# Designing a minibinder for a bacterial DUF1844 domain-containing protein

Target sequence: MMSEQKKACGSAEATGGRCNGNGNGYCKMPEVTFSAFIMSLNTSVLYHLGEIPDPNTKQKNIDKELARHTIDTLVLLEEKTKGNLTEEEAEMLGEIVYDVKMRYVRSMK

Starting binder sequence: SRYIKEFIRQMIQELRYLLPRIKDKKKRERIKEDIKELEEMLKNISKAMLIKVFEINADVKYLRVELANQ

In silico complex, binder last:
Amino acid sequence: MMSEQKKACGSAEATGGRCNGNGNGYCKMPEVTFSAFIMSLNTSVLYHLGEIPDPNTKQKNIDKELARHTIDTLVLLEEKTKGNLTEEEAEMLGEIVYDVKMRYVRSMK
Amino acid sequence: SRYIKEFIRQMIQELRYLLPRIKDKKKRERIKEDIKELEEMLKNISKAMLIKVFEINADVKYLRVELANQ
């Protein structure tokens, strides 16, 4: 069970680096990464397409205009970041853009 | 796949950061359950779990907005 994930907050995970009563040391806000930002936009698309429920009401709150707007944001990001992403980041973004476009098209039936 | 695990780790980290700021006892317990569920997903992530990952992320985004309005 002691894997690369156990090093995320520091290699001495068993030390007093824990927050709020012996957590695993994840008390600080996470580092900002391009991948996490893109994944957050993916969450928004899925929400507005009704693929995931509203966190508060637990009902689907479909808004295809907002879904389209967020998809367009992802497409814009793909264009503006050309040549400035790692290979892994570019592959991930391309896969997400393709996936959300396909979900949007299917939602229009 | 590597990006999904890192995303999950970041969600756990953010939830642990926010947890002490949550005054509602029922909401704190729900967030603790979310953390446990995310930790279990890290052990053996599958494609079937991906929609649940994004469901929990929506909870995180909502919680962040709610606490900012406090």
């Amino acid at each position: 069970m002691m894997s690369e994930q156990k090093k995320a907050c520091g290699s001495a995970e068993a030390t007093g680096g824990r927050c709020n009563g012996n957590g695993n040391g994840y008390c600080k806000m996470p580092e900002v990464t391009f991948s996490a930002f893109i994944m957050s936009l993916n969450t928004s698309v899925l929400y507005h397409l009704g693929e995931i429920p509203d966190p508060n009401t637990k009902q689907k709150n479909i808004d295809k205009e907002l879904a389209r707007h967020t998809i367009d944001t992802l497409v814009l990001l793909e264009e503006k970041t050309k040549g400035n992403l790692t290979e892994e980041e570019a592959e991930m973004l391309g896969e997400i853009v393709y996936d959300v476009k396909m979900r949007y098209v299917r939602s229009m039936k | 796949s590597r990006y999904i695990k890192e995303f999950i780790r970041q969600m756990i980290q953010e939830l642990r950061y926010l947890l002490p700021r949550i005054k509602d006892k029922k909401k704190r317990e729900r967030i603790k359950e979310d953390i446990k569920e995310l930790e279990e997903m890290l052990k053996n992530i599958s494609k079937a779990m991906l929609i649940k990952v994004f469901e929990i992320n929506a909870d995180v985004k909502y919680l962040r907005v709610e606490l900012a309005n406090q």

Every structure and binding outcome here comes from computation, not from experiment.

## Helix 1 and the target's helices and loop

Problem: What does Y3→F, near the start of the binder's helix 1, do?

Solution: It is predicted to boost binding, and the variant becomes the running best. Y3 lies against target M39 and M92. F3 keeps M92 but trades M39 for target S35, E88 and E89, while binder I4 also leaves M39. Shedding the hydroxyl may let the ring settle into a better position.

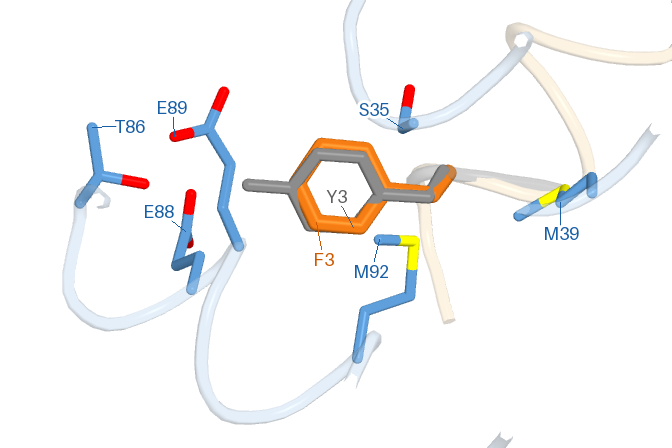
Y3→F near target S35, M39, E88, E89 and M92, with the old side chain gray, the new one orange and target residues blue. Here and below, any dashes link polar atoms that lie close in one sampled model; only those that persist from model to model count as bonds in the text.

Problem: How does Q10→R, further along helix 1, fare?

Solution: Predicted binding diminishes sharply, so Q10 stays. Both side chains touch target P30, but arginine exchanges a hydrogen bond to target T33 for one to the E31 backbone and reaches A36. Binder I51 and A58 lose target I52 and P55, suggesting that the longer side chain unsettles helix 3 too.

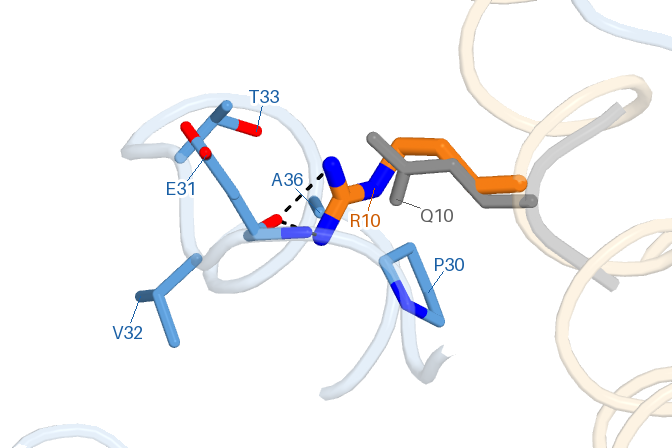
Q10→R beside target P30, E31, T33 and A36.

## Helix 3 and the glycine-rich loop

Problem: What follows from A58→L in helix 3?

Solution: This mutation is predicted to boost binding greatly and is carried forward. Alanine reaches only target P55, whereas leucine also meets T43, Y47 and I52, plausibly filling a largely hydrophobic hollow. Binder R30 gains a hydrogen bond to target N56 as binder Y62 loses its own.

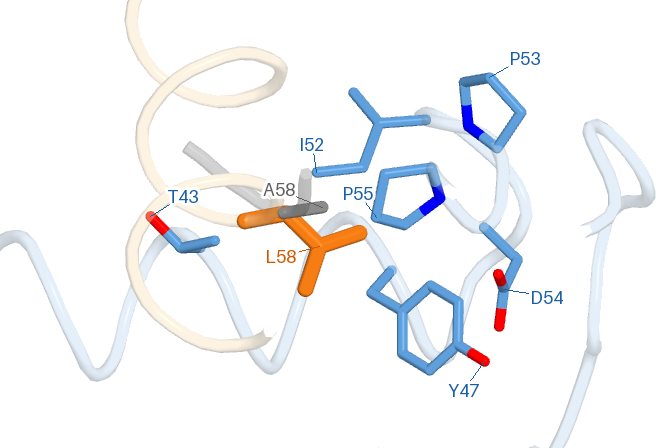
A58→L among target T43, Y47, I52 and P55.

Problem: What happens when Y17→W and P20→D in helix 1 join I51→L in helix 3?

Solution: Together they are predicted to boost binding, and all three enter the running best. W17 keeps tyrosine's contacts with target C27, K28 and M29. L51 only grazes the target, where I51 rested on target I52. P20 has no stable partner, but D20 hydrogen-bonds to the target backbone from N22 through C27. A carboxylate suits the exposed amides of this glycine-rich loop, though no variant separates its contribution from the others.

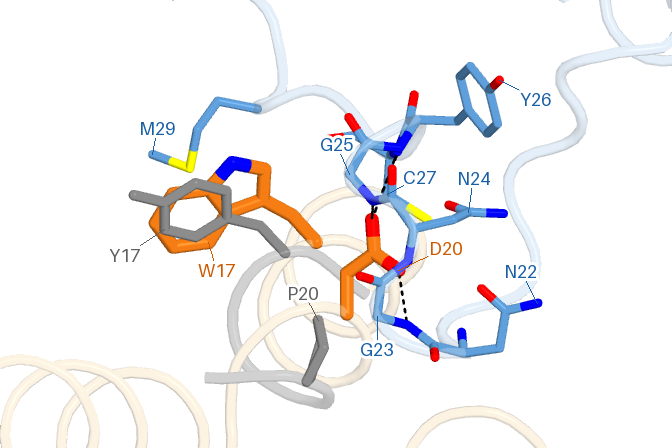
P20→D and Y17→W with target N22 through C27 and M29.

Problem: What is the effect of N57→R in helix 3?

Solution: It is predicted to diminish binding severely and is dropped. Arginine still touches target T43 but loses asparagine's hydrogen bond to it, and binder D20 lets go of target G25. The short amide probably fits the distance to the threonine better.

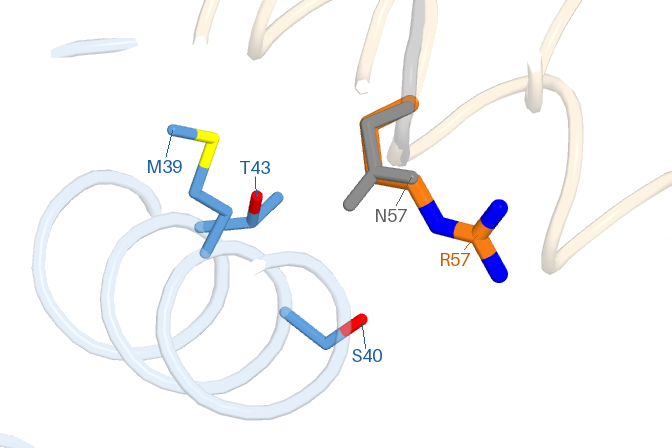
N57→R near target M39, S40 and T43.

## The hydrophobic center and its margins

Problem: How do E6→D, R9→N and L19→P, all in helix 1, act together?

Solution: The combination is predicted to diminish binding greatly, leaving the running best in place. Binder positions 6 and 9 have no lasting target contact before or after. P19 loses leucine's contact with target G21, and the binder docks differently. All three new residues, especially proline, are poorer helix formers, so helix 1 may be distorted.

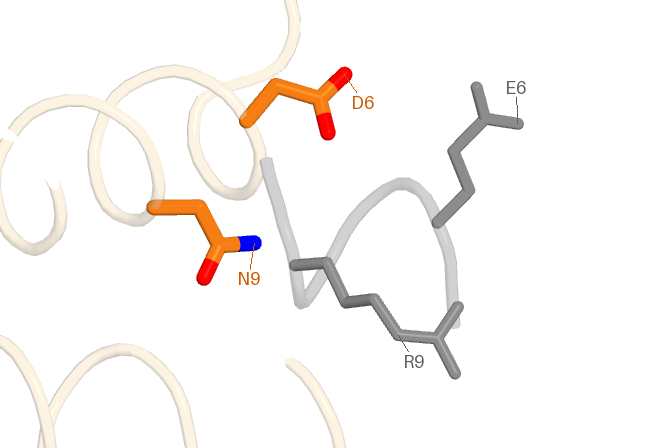
R9→N and E6→D, with the old binder laid onto the new pose and no target residue near enough to draw.

Problem: What does F54→T in helix 3 do?

Solution: Predicted binding diminishes steeply, and F54 is retained. Its ring rests on target M39, N42, T43 and L46, while the threonine variant cannot be placed reliably on the target. A small, polar side chain presumably cannot cover this helical surface.

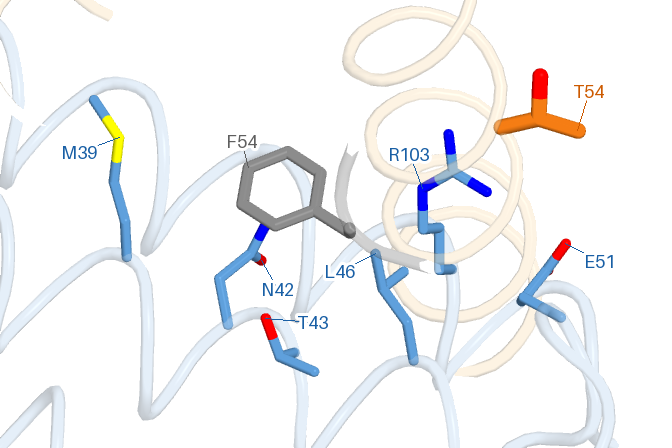
F54→T laid onto the earlier pose, near target M39, N42, T43 and L46.

Problem: How does the binder respond to E14→A in helix 1?

Solution: Predicted binding is about the same, and E14 stays. Alanine keeps target P30 but gives up M29, while binder R16 picks up target C27. The glutamate's charge appears dispensable.

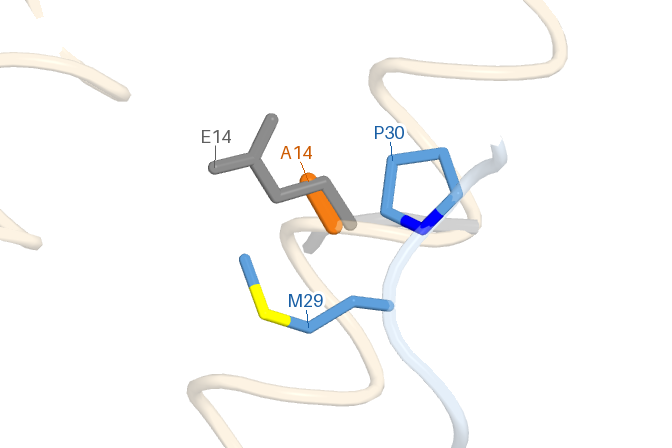
E14→A beside target M29 and P30.

Problem: What comes of R2→S at the binder's N-terminus?

Solution: Binding is expected to change little, so the running best stands. R2 forms a salt bridge with target E88, which serine merely brushes, and binder S1 gains target M92. The bridge may be worth little because water competes for charges at a helix end.

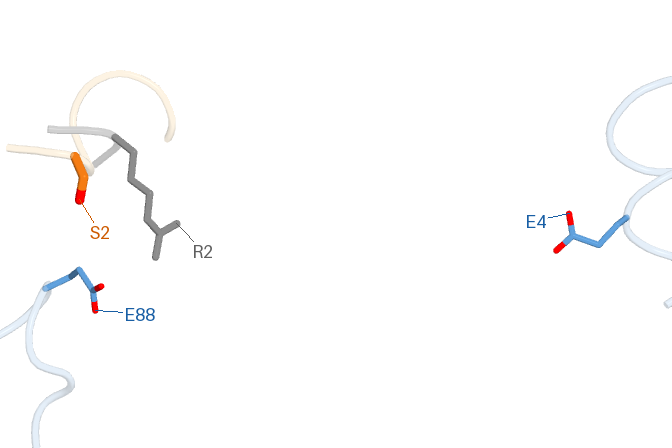
R2→S with target E4 and E88.

## Around target P30 and P55

Problem: What results from Q13→W in helix 1 with E55→V and L58→F in helix 3?

Solution: The set is predicted to diminish binding strongly and is discarded. W13 spreads across target Y26 through P30, keeping glutamine's backbone hydrogen bond to K28 but not to M29. V55 retains target I52 and loses P53, while F58 has the same partners as leucine. The binder shifts, breaking the bond from its Q10 to target T33. The larger rings may crowd the interface, but no single mutation can be blamed.

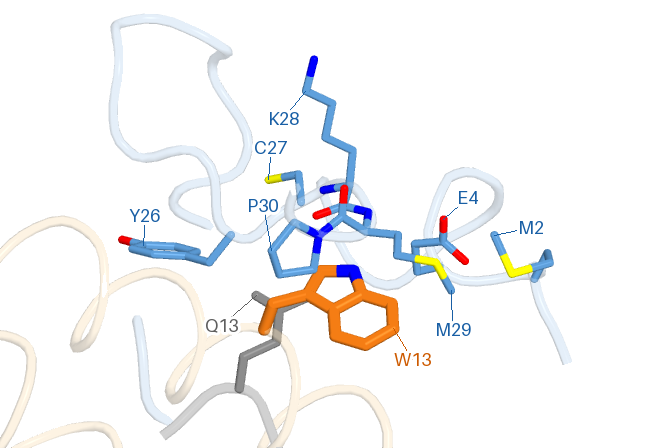
Q13→W along target Y26 through P30.

Problem: What does L58→A, restoring the starting residue in helix 3, do now?

Solution: Predicted binding holds roughly steady, and the running best keeps L58. Alanine loses target T43, Y47 and I52, retaining only P55. Binder Y62 loses hydrogen bonds to target Y47 and D54, while binder R30 and K61 gain bonds to the target's P55 backbone and S44. The contacts do not fully explain the contrast with leucine's earlier benefit. Perhaps the mutations adopted since then make this site less critical.

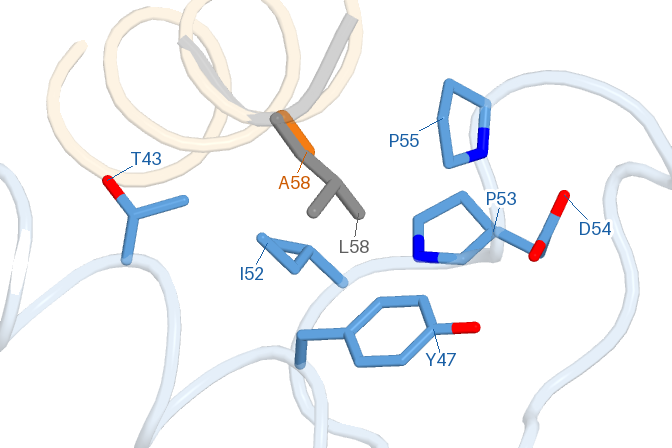
L58→A among target T43, Y47, I52 and P55.

Problem: How does E55→F in helix 3 turn out?

Solution: It is predicted to diminish binding drastically, so E55 remains. Glutamate lies along target I52 and P53, whereas the variant has no dependable docked structure. A rigid ring may be too bulky beside this loop, though there are no new contacts to confirm that.

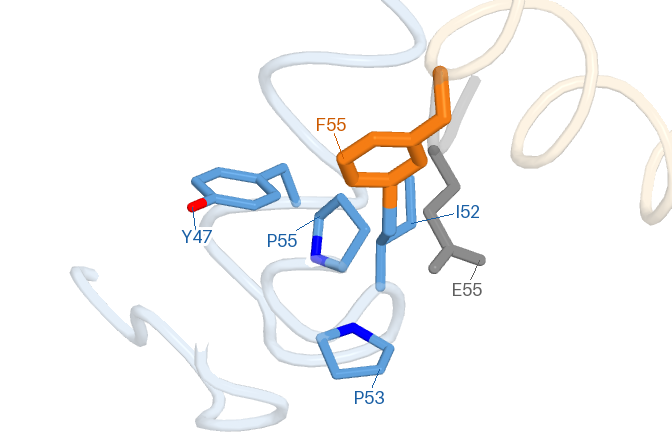
E55→F near target Y47, I52, P53 and P55.

## The aromatic contacts on the target's helices

Problem: What happens with F3→P and R9→M in helix 1 plus F54→D in helix 3?

Solution: Modelled binding diminishes greatly, and none is kept. In the running best, F3 and F54 lie against target helices, including M92 and M39 respectively, while R9 has no regular partner. The variant finds no convincing placement. Removing both rings and putting a charge against a hydrophobic patch are likely causes, but their effects cannot be separated.

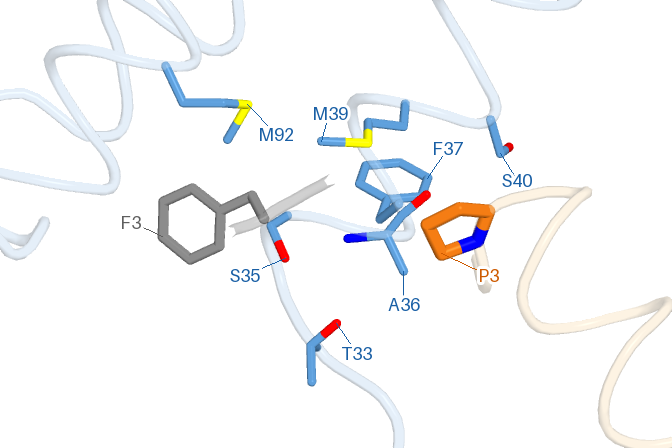
F3→P laid onto the earlier pose, near target S35, A36, M39 and M92.

Problem: What about R2→G and F3→D in helix 1 with F54→A in helix 3?

Solution: This variant is also predicted to diminish binding severely and is set aside. It removes the side chain that pairs with target E88 along with the same two rings, and its position on the target is uncertain. Since R2→S alone is tolerated and F54→T alone is not, lost aromatic packing is the likelier explanation.

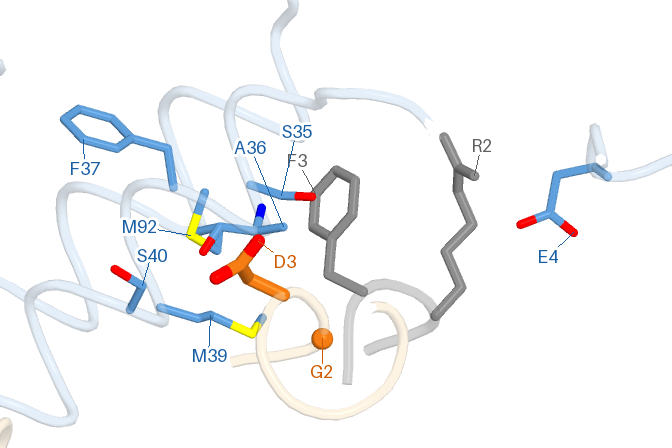
F3→D and R2→G laid onto the earlier pose, near target S35, A36, M39 and M92.

## The polar edges of the interface

Problem: How do E6→R, E14→M and L19→E in helix 1 fare together?

Solution: They are predicted to diminish binding and are not adopted. Unlike E6, R6 forms a salt bridge with target E88, and M14 preserves the contacts with target M29 and P30. However, E19 loses target G21, as does binder D20, and binder Q10 loses its bond to target T33. A second negative charge beside D20 may disturb the loop contact enough to outweigh the new bridge.

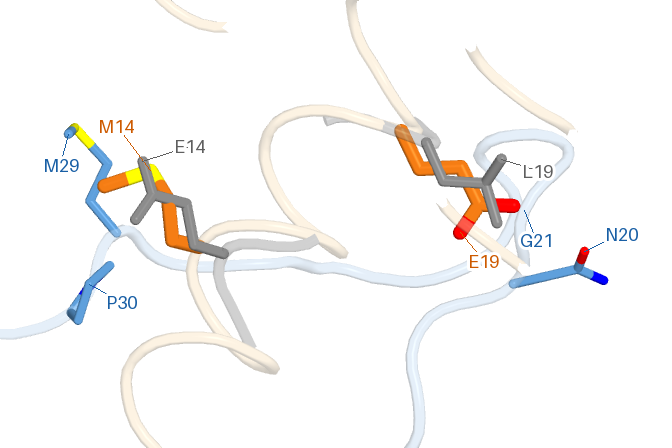
E14→M and L19→E with target N20, G21, M29 and P30.

Problem: What does Q13→A in helix 1 change?

Solution: Predicted binding is essentially unaltered, and Q13 stays. Alanine gives up the hydrogen bonds to the target's K28 and M29 backbone, keeps P30 and meets target A8 and C9. Either those bonds add little or the new contacts make up for them.

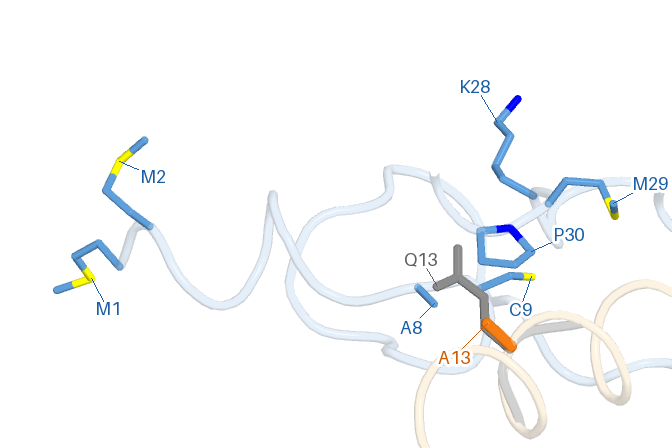
Q13→A near target A8, C9, K28, M29 and P30.

Problem: What is the outcome of Y62→H in helix 3?

Solution: Binding is predicted to stay much the same, so Y62 is retained. Tyrosine hydrogen-bonds to target Y47 and D54 and lies against D54, P55 and N56. Histidine keeps only P55, while binder R16 gains target C27. The tyrosine's bonds may offer little advantage over bonds to water.

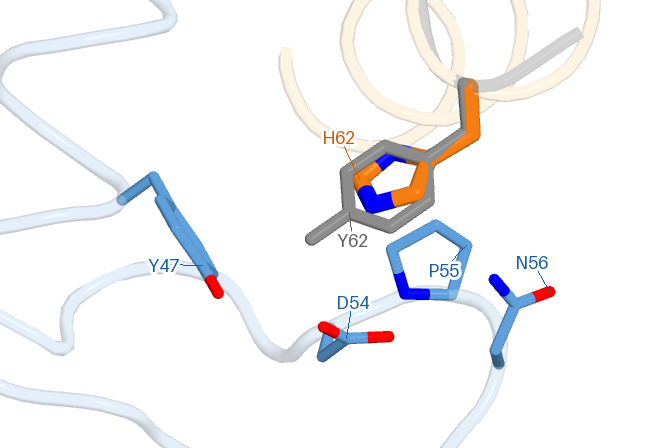
Y62→H beside target Y47, D54, P55 and N56.

## The whole interface

The overall best design carries Y3→F, Y17→W, P20→D, I51→L and A58→L, which together are predicted to boost binding greatly over the start. Its interface is modelled with confidence.

Final binder sequence: SRFIKEFIRQMIQELRWLLDRIKDKKKRERIKEDIKELEEMLKNISKAMLLKVFEINLDVKYLRVELANQ

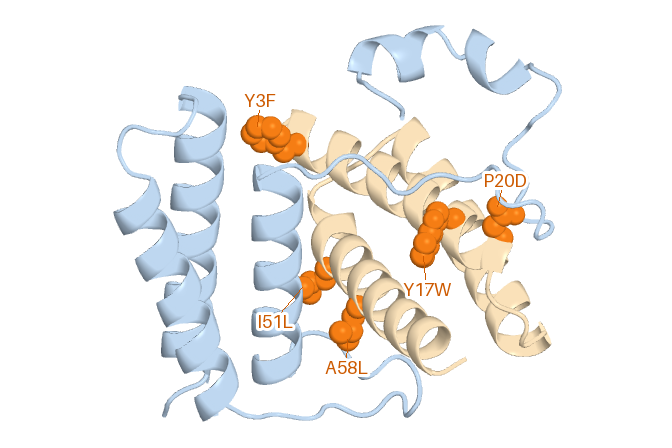
The final complex, with the target pale blue, the binder pale orange and side chains that differ from the start as orange spheres.

The predictions favor a binder that sets aromatic rings against the target's helices. Binder F54 covers target M39, N42, T43 and L46, and every variant replacing it loses a reliable placement. At binder position 3, near target M92, phenylalanine is preferred to tyrosine. Leucine suits binder position 58, beside target Y47 and I52, although its advantage over alanine depends on the rest of the sequence.

Around these, the predictions favor polar side chains of moderate size: binder Q10 at target T33, binder N57 at target T43, and binder E55 along target I52 and P53. Binder D20 engages the glycine-rich loop, with a predicted benefit shown only alongside W17 and L51. Binder positions 2, 13, 14 and 62 each accept a smaller residue individually, so a visible contact is not always a necessary one.

The predictions argue against arginine at binder position 10 or 57, phenylalanine at 55, and small or charged residues at 54. They also disfavor proline or glutamate at 19 and added rings at 13 and 58, though that evidence comes only from combined mutations.